# Mutating a minibinder against FlaF

The target was the flagellar biosynthesis regulator FlaF from Hyphomicrobiales.

Target sequence, possibly a single domain: MIQVSYAEIESDSLVGSREREHQLLDQSIAMMDKALAEGPQSLAAVEAMHFTVRIWTHLLQDLAGTDNELPDDLRASLISIGIWILKEAESVRQGEGGSVEQIRDITMILRDGLQ

Starting binder sequence: MEKRLELYVRAFEIDALASGEDPEELAEEFVEIAAEVFNLSDEEVEELSEIIEERAKEVKEEIEEEEAQ

Predicted starting complex, target first:
Amino acid sequence: MIQVSYAEIESDSLVGSREREHQLLDQSIAMMDKALAEGPQSLAAVEAMHFTVRIWTHLLQDLAGTDNELPDDLRASLISIGIWILKEAESVRQGEGGSVEQIRDITMILRDGLQ
Amino acid sequence: MEKRLELYVRAFEIDALASGEDPEELAEEFVEIAAEVFNLSDEEVEELSEIIEERAKEVKEEIEEEEAQ
């Protein structure tokens, strides 16, 4: 039996940030897979997009932080992707032609890069 | 804000070159999203908007020059 809880979203205190980011991206991918199975106007799609926006808002704030140690070119690339994801997710939420599949596919590439 | 501003402008450039959208239209959307996500003040939004709008014109000219070759 799988149990989704608030603690799983916030459980990052003892684990490195790359593992936490990997876990958050995994969760968004799983929610988007369910959304693809149920359709873009489904409750699953609403939940997937809300979760995706929430995690990317956090990730973007971290990428822009002055103490972020990643190279500037990589930070800019990830910020570019994150802003596109937020724009695309809003299009899905408004029924304006956004693609859950494209968001999921890009998220999978990013997750796999974090290992 | 100077370092973060450079980072935002570079991210915008990447989006503008990759998206196929009109850079000037993308600039408005980019600034709107960035203002919300990064909790920018009205003054920071105005500064970012001015720089992004100028950069959008430059990117548009670069694209048009490459297409004319």

All structures and binding outcomes described here were predicted by computation, and none was measured.

## Leucine 7 to alanine

Changing leucine 7 to alanine in the binder's first helix ranked worse than the starting design, which remained the parent. Leu7 had rested against target Arg75, whereas alanine only grazed Arg75, Ala76 and Ile79. Binder Ile14 also lost its contact with target Ser77. A methyl group was probably too short to fill the space.

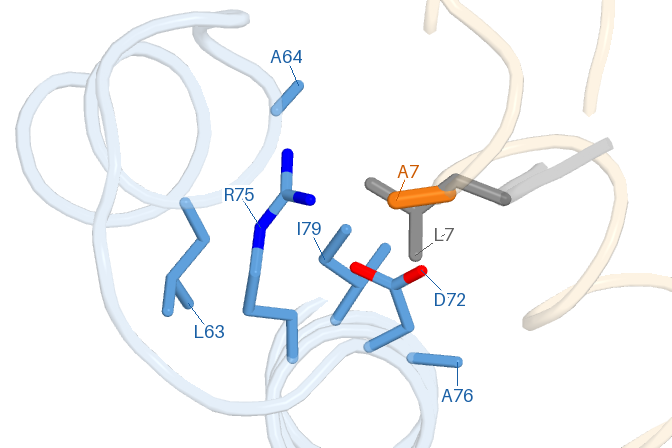
Leucine 7 (gray) to alanine (orange), with target residues in blue, including Arg75, Ala76 and Ile79. In every panel, a dashed line is a polar contact in that particular model; the discussion ignores those that don't recur across predictions.

## Leucine 17 to arginine

The leucine 17 to arginine mutant, also in helix 1, ranked better and became the parent. Neither side chain made consistent contact with FlaF, so the contacts did not explain the gain. A charged residue may simply have suited a position away from the interface.

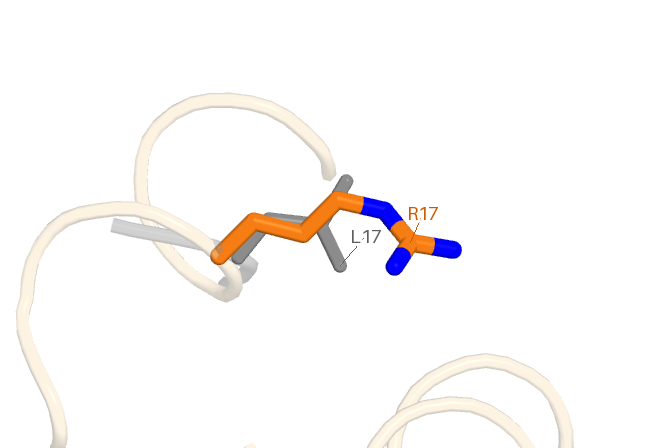
Leucine 17 to arginine, with no target residue near enough to draw.

## Arginine 10 to leucine

Mutating arginine 10 to leucine in helix 1 gave a worse ranking. Both residues touched target Ala76, but leucine could not keep arginine's salt bridge to target Asp73, a likely cause of the drop. Elsewhere, binder Asp15 gained a backbone hydrogen bond to target Ser80, and binder Glu29 stopped packing against target Lys87.

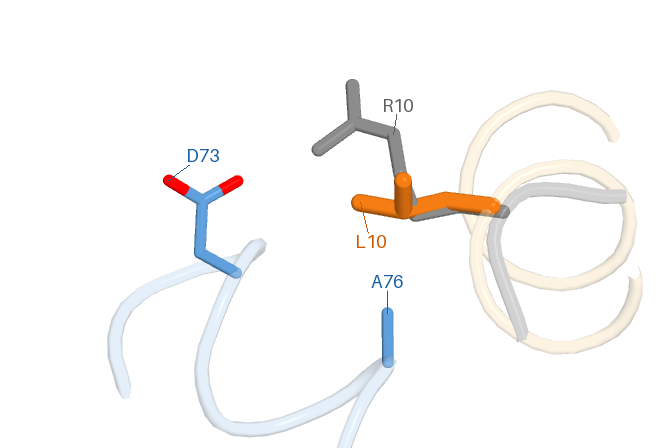
Arginine 10 to leucine, beside target Asp73 and Ala76.

## Glutamate 29 to tyrosine

In helix 2, glutamate 29 to tyrosine ranked worse than the parent. Glutamate had lain against target Lys87 and formed a salt bridge with it. Tyrosine contacted target Ile83 and Lys87 and hydrogen-bonded to the lysine's backbone.

Other contacts shifted too. Binder Arg4 reached target Ala64, binder Tyr8 left that alanine for target Ile79 and Ile83, and binder Ile33 lost target Leu86 and Lys87. The new contacts apparently did not repay the lost charge pair and packing.

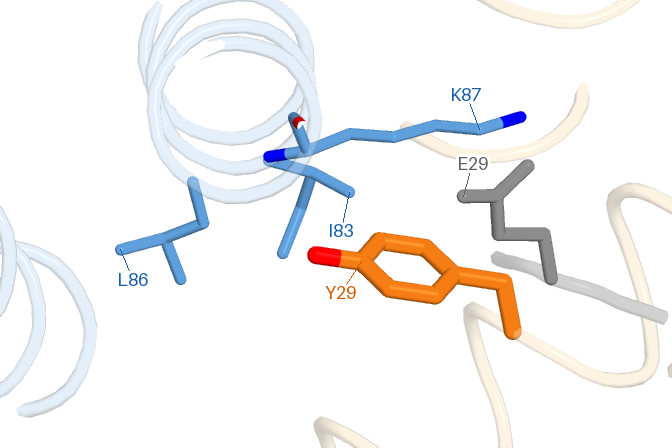
Glutamate 29 to tyrosine, with target Ile83, Leu86 and Lys87.

## Isoleucine 14 to valine

Shortening isoleucine 14 to valine in helix 1 made the design rank worse. Isoleucine had spanned target Ala76, Ser77 and Ser80, while valine reached only Ser80, suggesting that the extra carbon mattered. Binder Arg4, Leu7 and Tyr8 picked up contacts, but Tyr8, Asp15 and Ile33 lost their packing with target Ala64, Ser80 and Leu86, respectively.

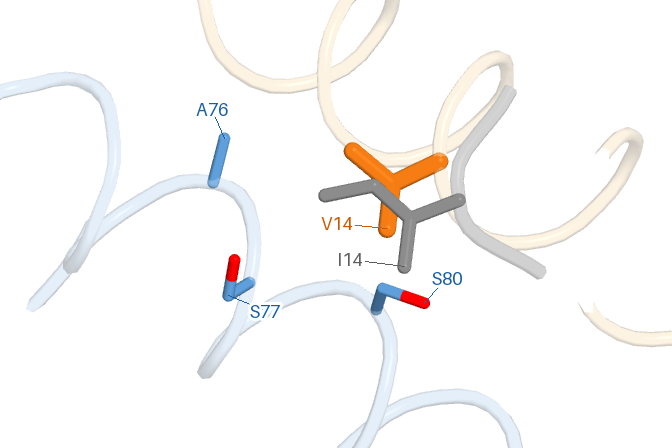
Isoleucine 14 to valine, facing target Ala76, Ser77 and Ser80.

## Leucine 7 to histidine

Leucine 7 to histidine ranked far worse. In the parent, this helix 1 leucine lay against target Asp72, Arg75 and Ala76, but the mutant could not be placed on FlaF with confidence. A rigid, polar ring may have been a poor substitute for leucine's aliphatic surface.

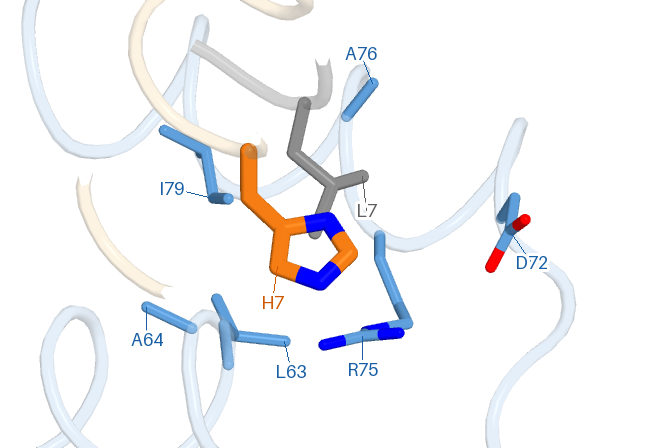
Leucine 7 to histidine, near target Asp72, Arg75, Ala76 and Ile79.

## Leucine 5 to phenylalanine

With leucine 5 changed to phenylalanine in helix 1, the design ranked better, and the mutation joined Arg17 in the parent. Neither residue engaged the target consistently. An effect on the binder's own fold was possible, but the contacts offered no explanation.

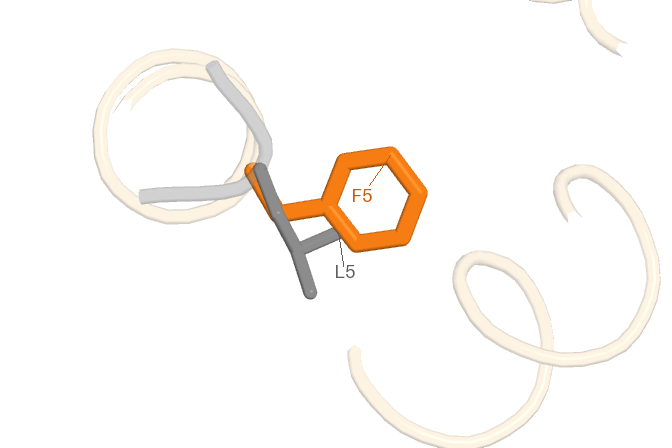
Leucine 5 to phenylalanine, with the old binder overlaid on the new pose and no target residue close enough to show.

## Alanine 11 to isoleucine

Enlarging alanine 11 to isoleucine in helix 1 produced a far worse ranking. Alanine had nestled among target Ala76, Ile79 and Ser80, and no reliable binding arrangement emerged for the mutant. The helices probably approached too closely here to admit a branched side chain.

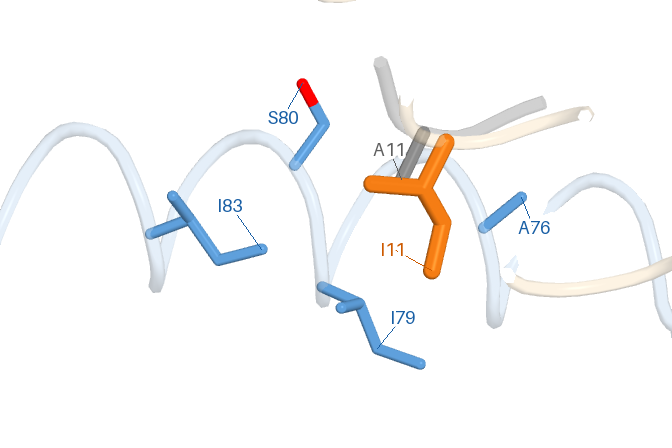
Alanine 11 to isoleucine, among target Ala76, Ile79, Ser80 and Ile83.

## Leucine 7 to arginine

The leucine 7 to arginine mutant ranked far worse than its parent. Leucine had contacted target Asp72 and Arg75 from helix 1, whereas arginine left the binder's placement uncertain. Repulsion from Arg75 was conceivable, but the results with alanine and histidine suggested a broader need for a medium-sized nonpolar residue.

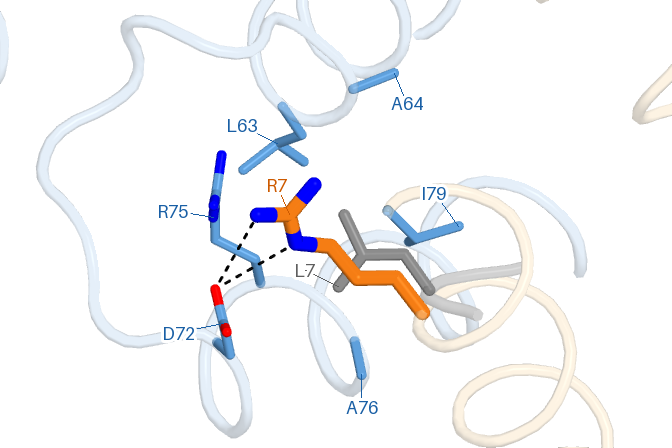
Leucine 7 to arginine, with nearby target residues including Asp72 and Arg75.

## Alanine 34 to methionine

A far worse ranking followed the mutation of alanine 34 to methionine in helix 2. Alanine had only brushed target Ile83. Methionine made fuller contact with it, but neighbouring binder Ile33 lost target Leu86. The added bulk may have disturbed how the helix sat, although these modest changes did not account for so large a drop.

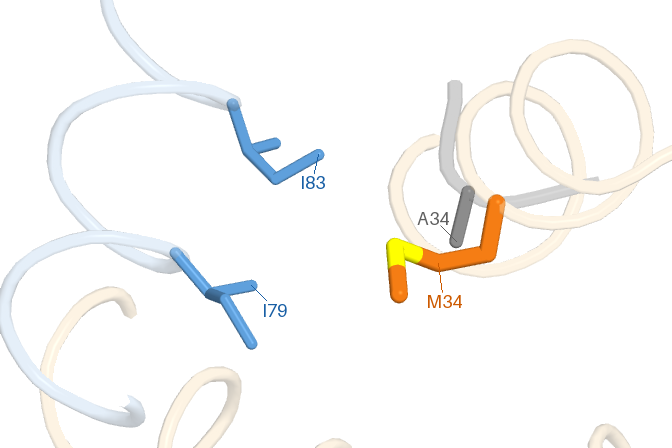
Alanine 34 to methionine, next to target Ile79 and Ile83.

## Glutamate 21 to valine

In the loop after helix 1, glutamate 21 to valine ranked worse. The salt bridge to target Lys87 disappeared, and valine found no lasting contact in its place. As at binder position 29, removing an acidic partner of this lysine appeared costly.

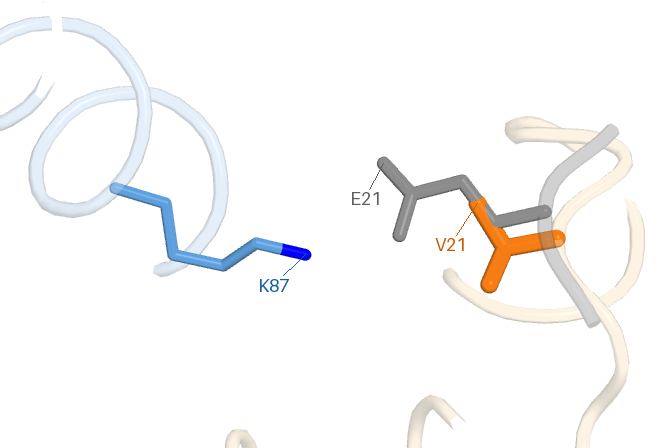
Glutamate 21 to valine, shown with target Lys87.

## Aspartate 15 to leucine

Aspartate 15 to leucine, in helix 1, ranked better and was carried forward with Phe5 and Arg17. Aspartate had leaned against target Ser80. Leu15 made a backbone hydrogen bond to that serine and set its side chain against target Trp84. Since the backbone bond had also appeared with aspartate in an earlier mutant, nonpolar contact with the tryptophan ring was the likelier source of the gain.

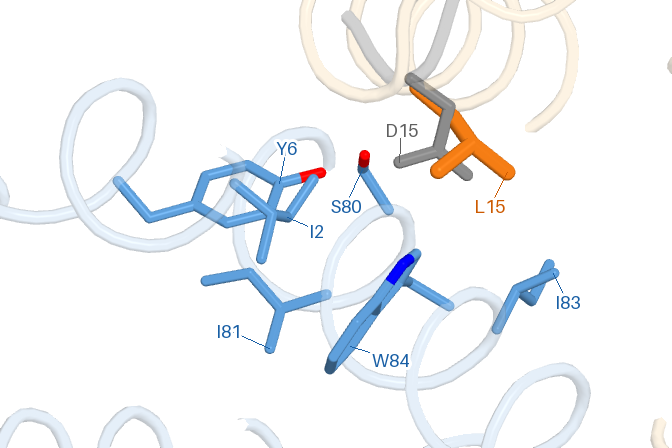
Aspartate 15 to leucine, with target residues including Ser80, Ile83 and Trp84.

## Alanine 68 to serine

The ranking stayed about the same for alanine 68 to serine, and the parent was retained. This helix 3 position, near the binder's C-terminus, had no persistent contact with FlaF before or after, consistent with the neutral result.

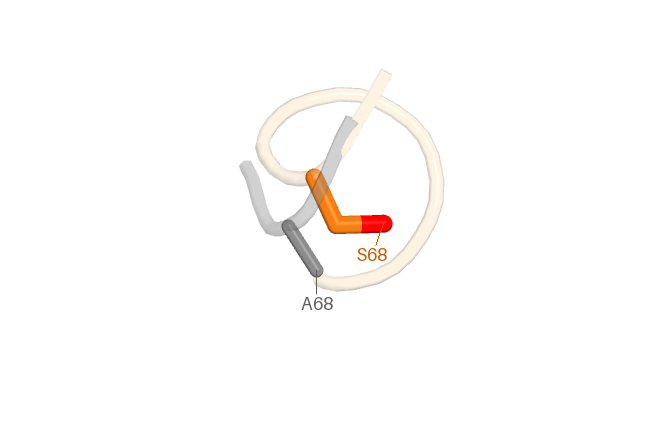
Alanine 68 to serine, with no target residue within drawing range.

## Serine 19 to phenylalanine

Late in helix 1, changing serine 19 to phenylalanine ranked worse. Serine had no regular partner on the target, whereas the ring reached target Trp84 and Lys87. Those added contacts did not explain the decline, though the ring might have crowded residues already engaged by binder Leu15, Glu21 and Glu29.

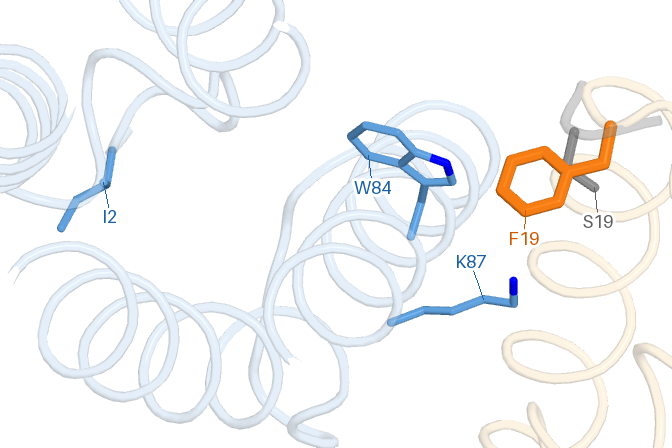
Serine 19 to phenylalanine, alongside target Ile2, Trp84 and Lys87.

## Alanine 18 to glycine

The alanine 18 to glycine mutant ranked roughly level with the parent and was not kept. This helix 1 alanine had only skimmed target Met1 and Ile2, and glycine lost even that. The methyl group seemed to contribute little.

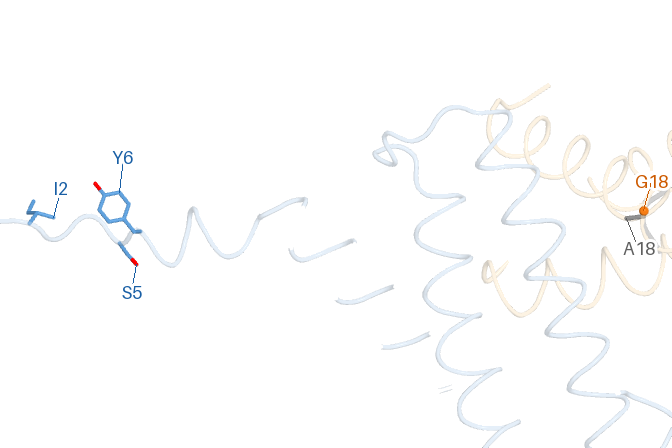
Alanine 18 to glycine, near target Ile2, Ser5 and Tyr6.

## Phenylalanine 38 to arginine

Mutating phenylalanine 38 to arginine in helix 2 ranked far worse. The ring had covered target Leu60, Gln61 and Ala64, and with arginine the complex could not be modelled confidently. A charged side chain probably did not suit this largely nonpolar patch.

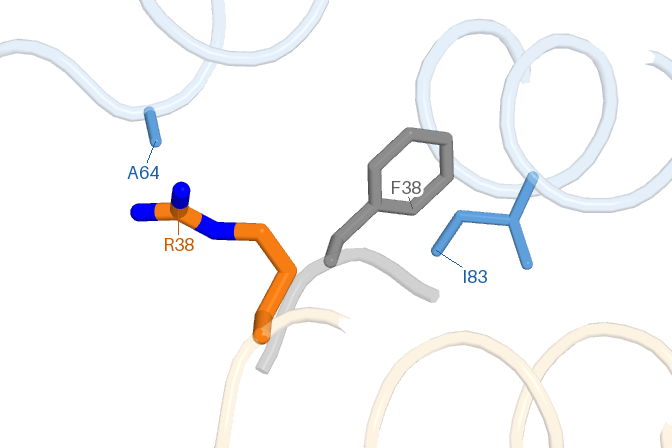
Phenylalanine 38 to arginine, with the old binder overlaid on the new pose and target Ala64 and Ile83 drawn.

## The resulting design

The best design combined leucine 5 to phenylalanine, aspartate 15 to leucine and leucine 17 to arginine. It ranked far better than the start, and its interface was predicted with confidence.

Final binder sequence: MEKRFELYVRAFEILARASGEDPEELAEEFVEIAAEVFNLSDEEVEELSEIIEERAKEVKEEIEEEEAQ

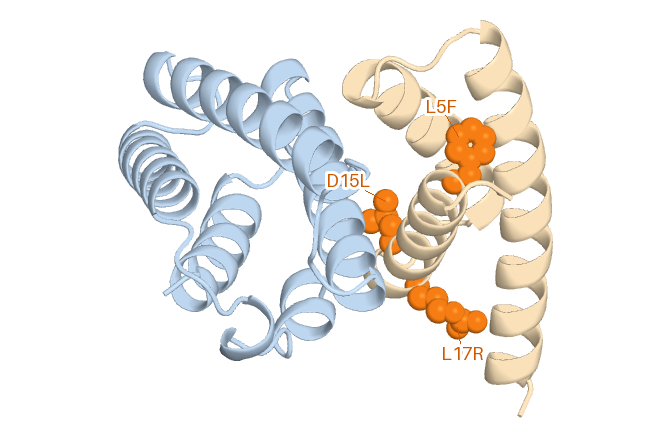
The final complex, with FlaF in pale blue, the binder in pale orange and the mutated side chains as orange spheres.

## What the predictions favored against FlaF

Along binder helix 1, the predictions favored nonpolar side chains of closely matched size: Leu7 against target Arg75, Ala76 and Ile79, a small Ala11 at the close approach, Ile14 across target Ala76, Ser77 and Ser80, and Leu15 against target Trp84. Arginine was preferred to leucine at binder position 10, although its salt bridge was absent from the final model.

On binder helix 2, aromatic Phe38 covered target Leu60, Gln61 and Ala64. Binder Val37 shared that patch, while Leu26, Phe30 and Ile33 lined the target surface formed by Ile83, Leu86 and Lys87, though these supporting residues were never varied. Acidic residues at binder positions 21 and 29 were favored as partners for target Lys87. Binder Phe5 and Arg17 helped without consistently touching FlaF.

The predictions argued against adding bulk at binder positions 11, 19 and 34, trimming positions 7 and 14, placing polar or charged residues at 7 and 38, and removing salt bridges. Extra contact alone did not ensure a better ranking.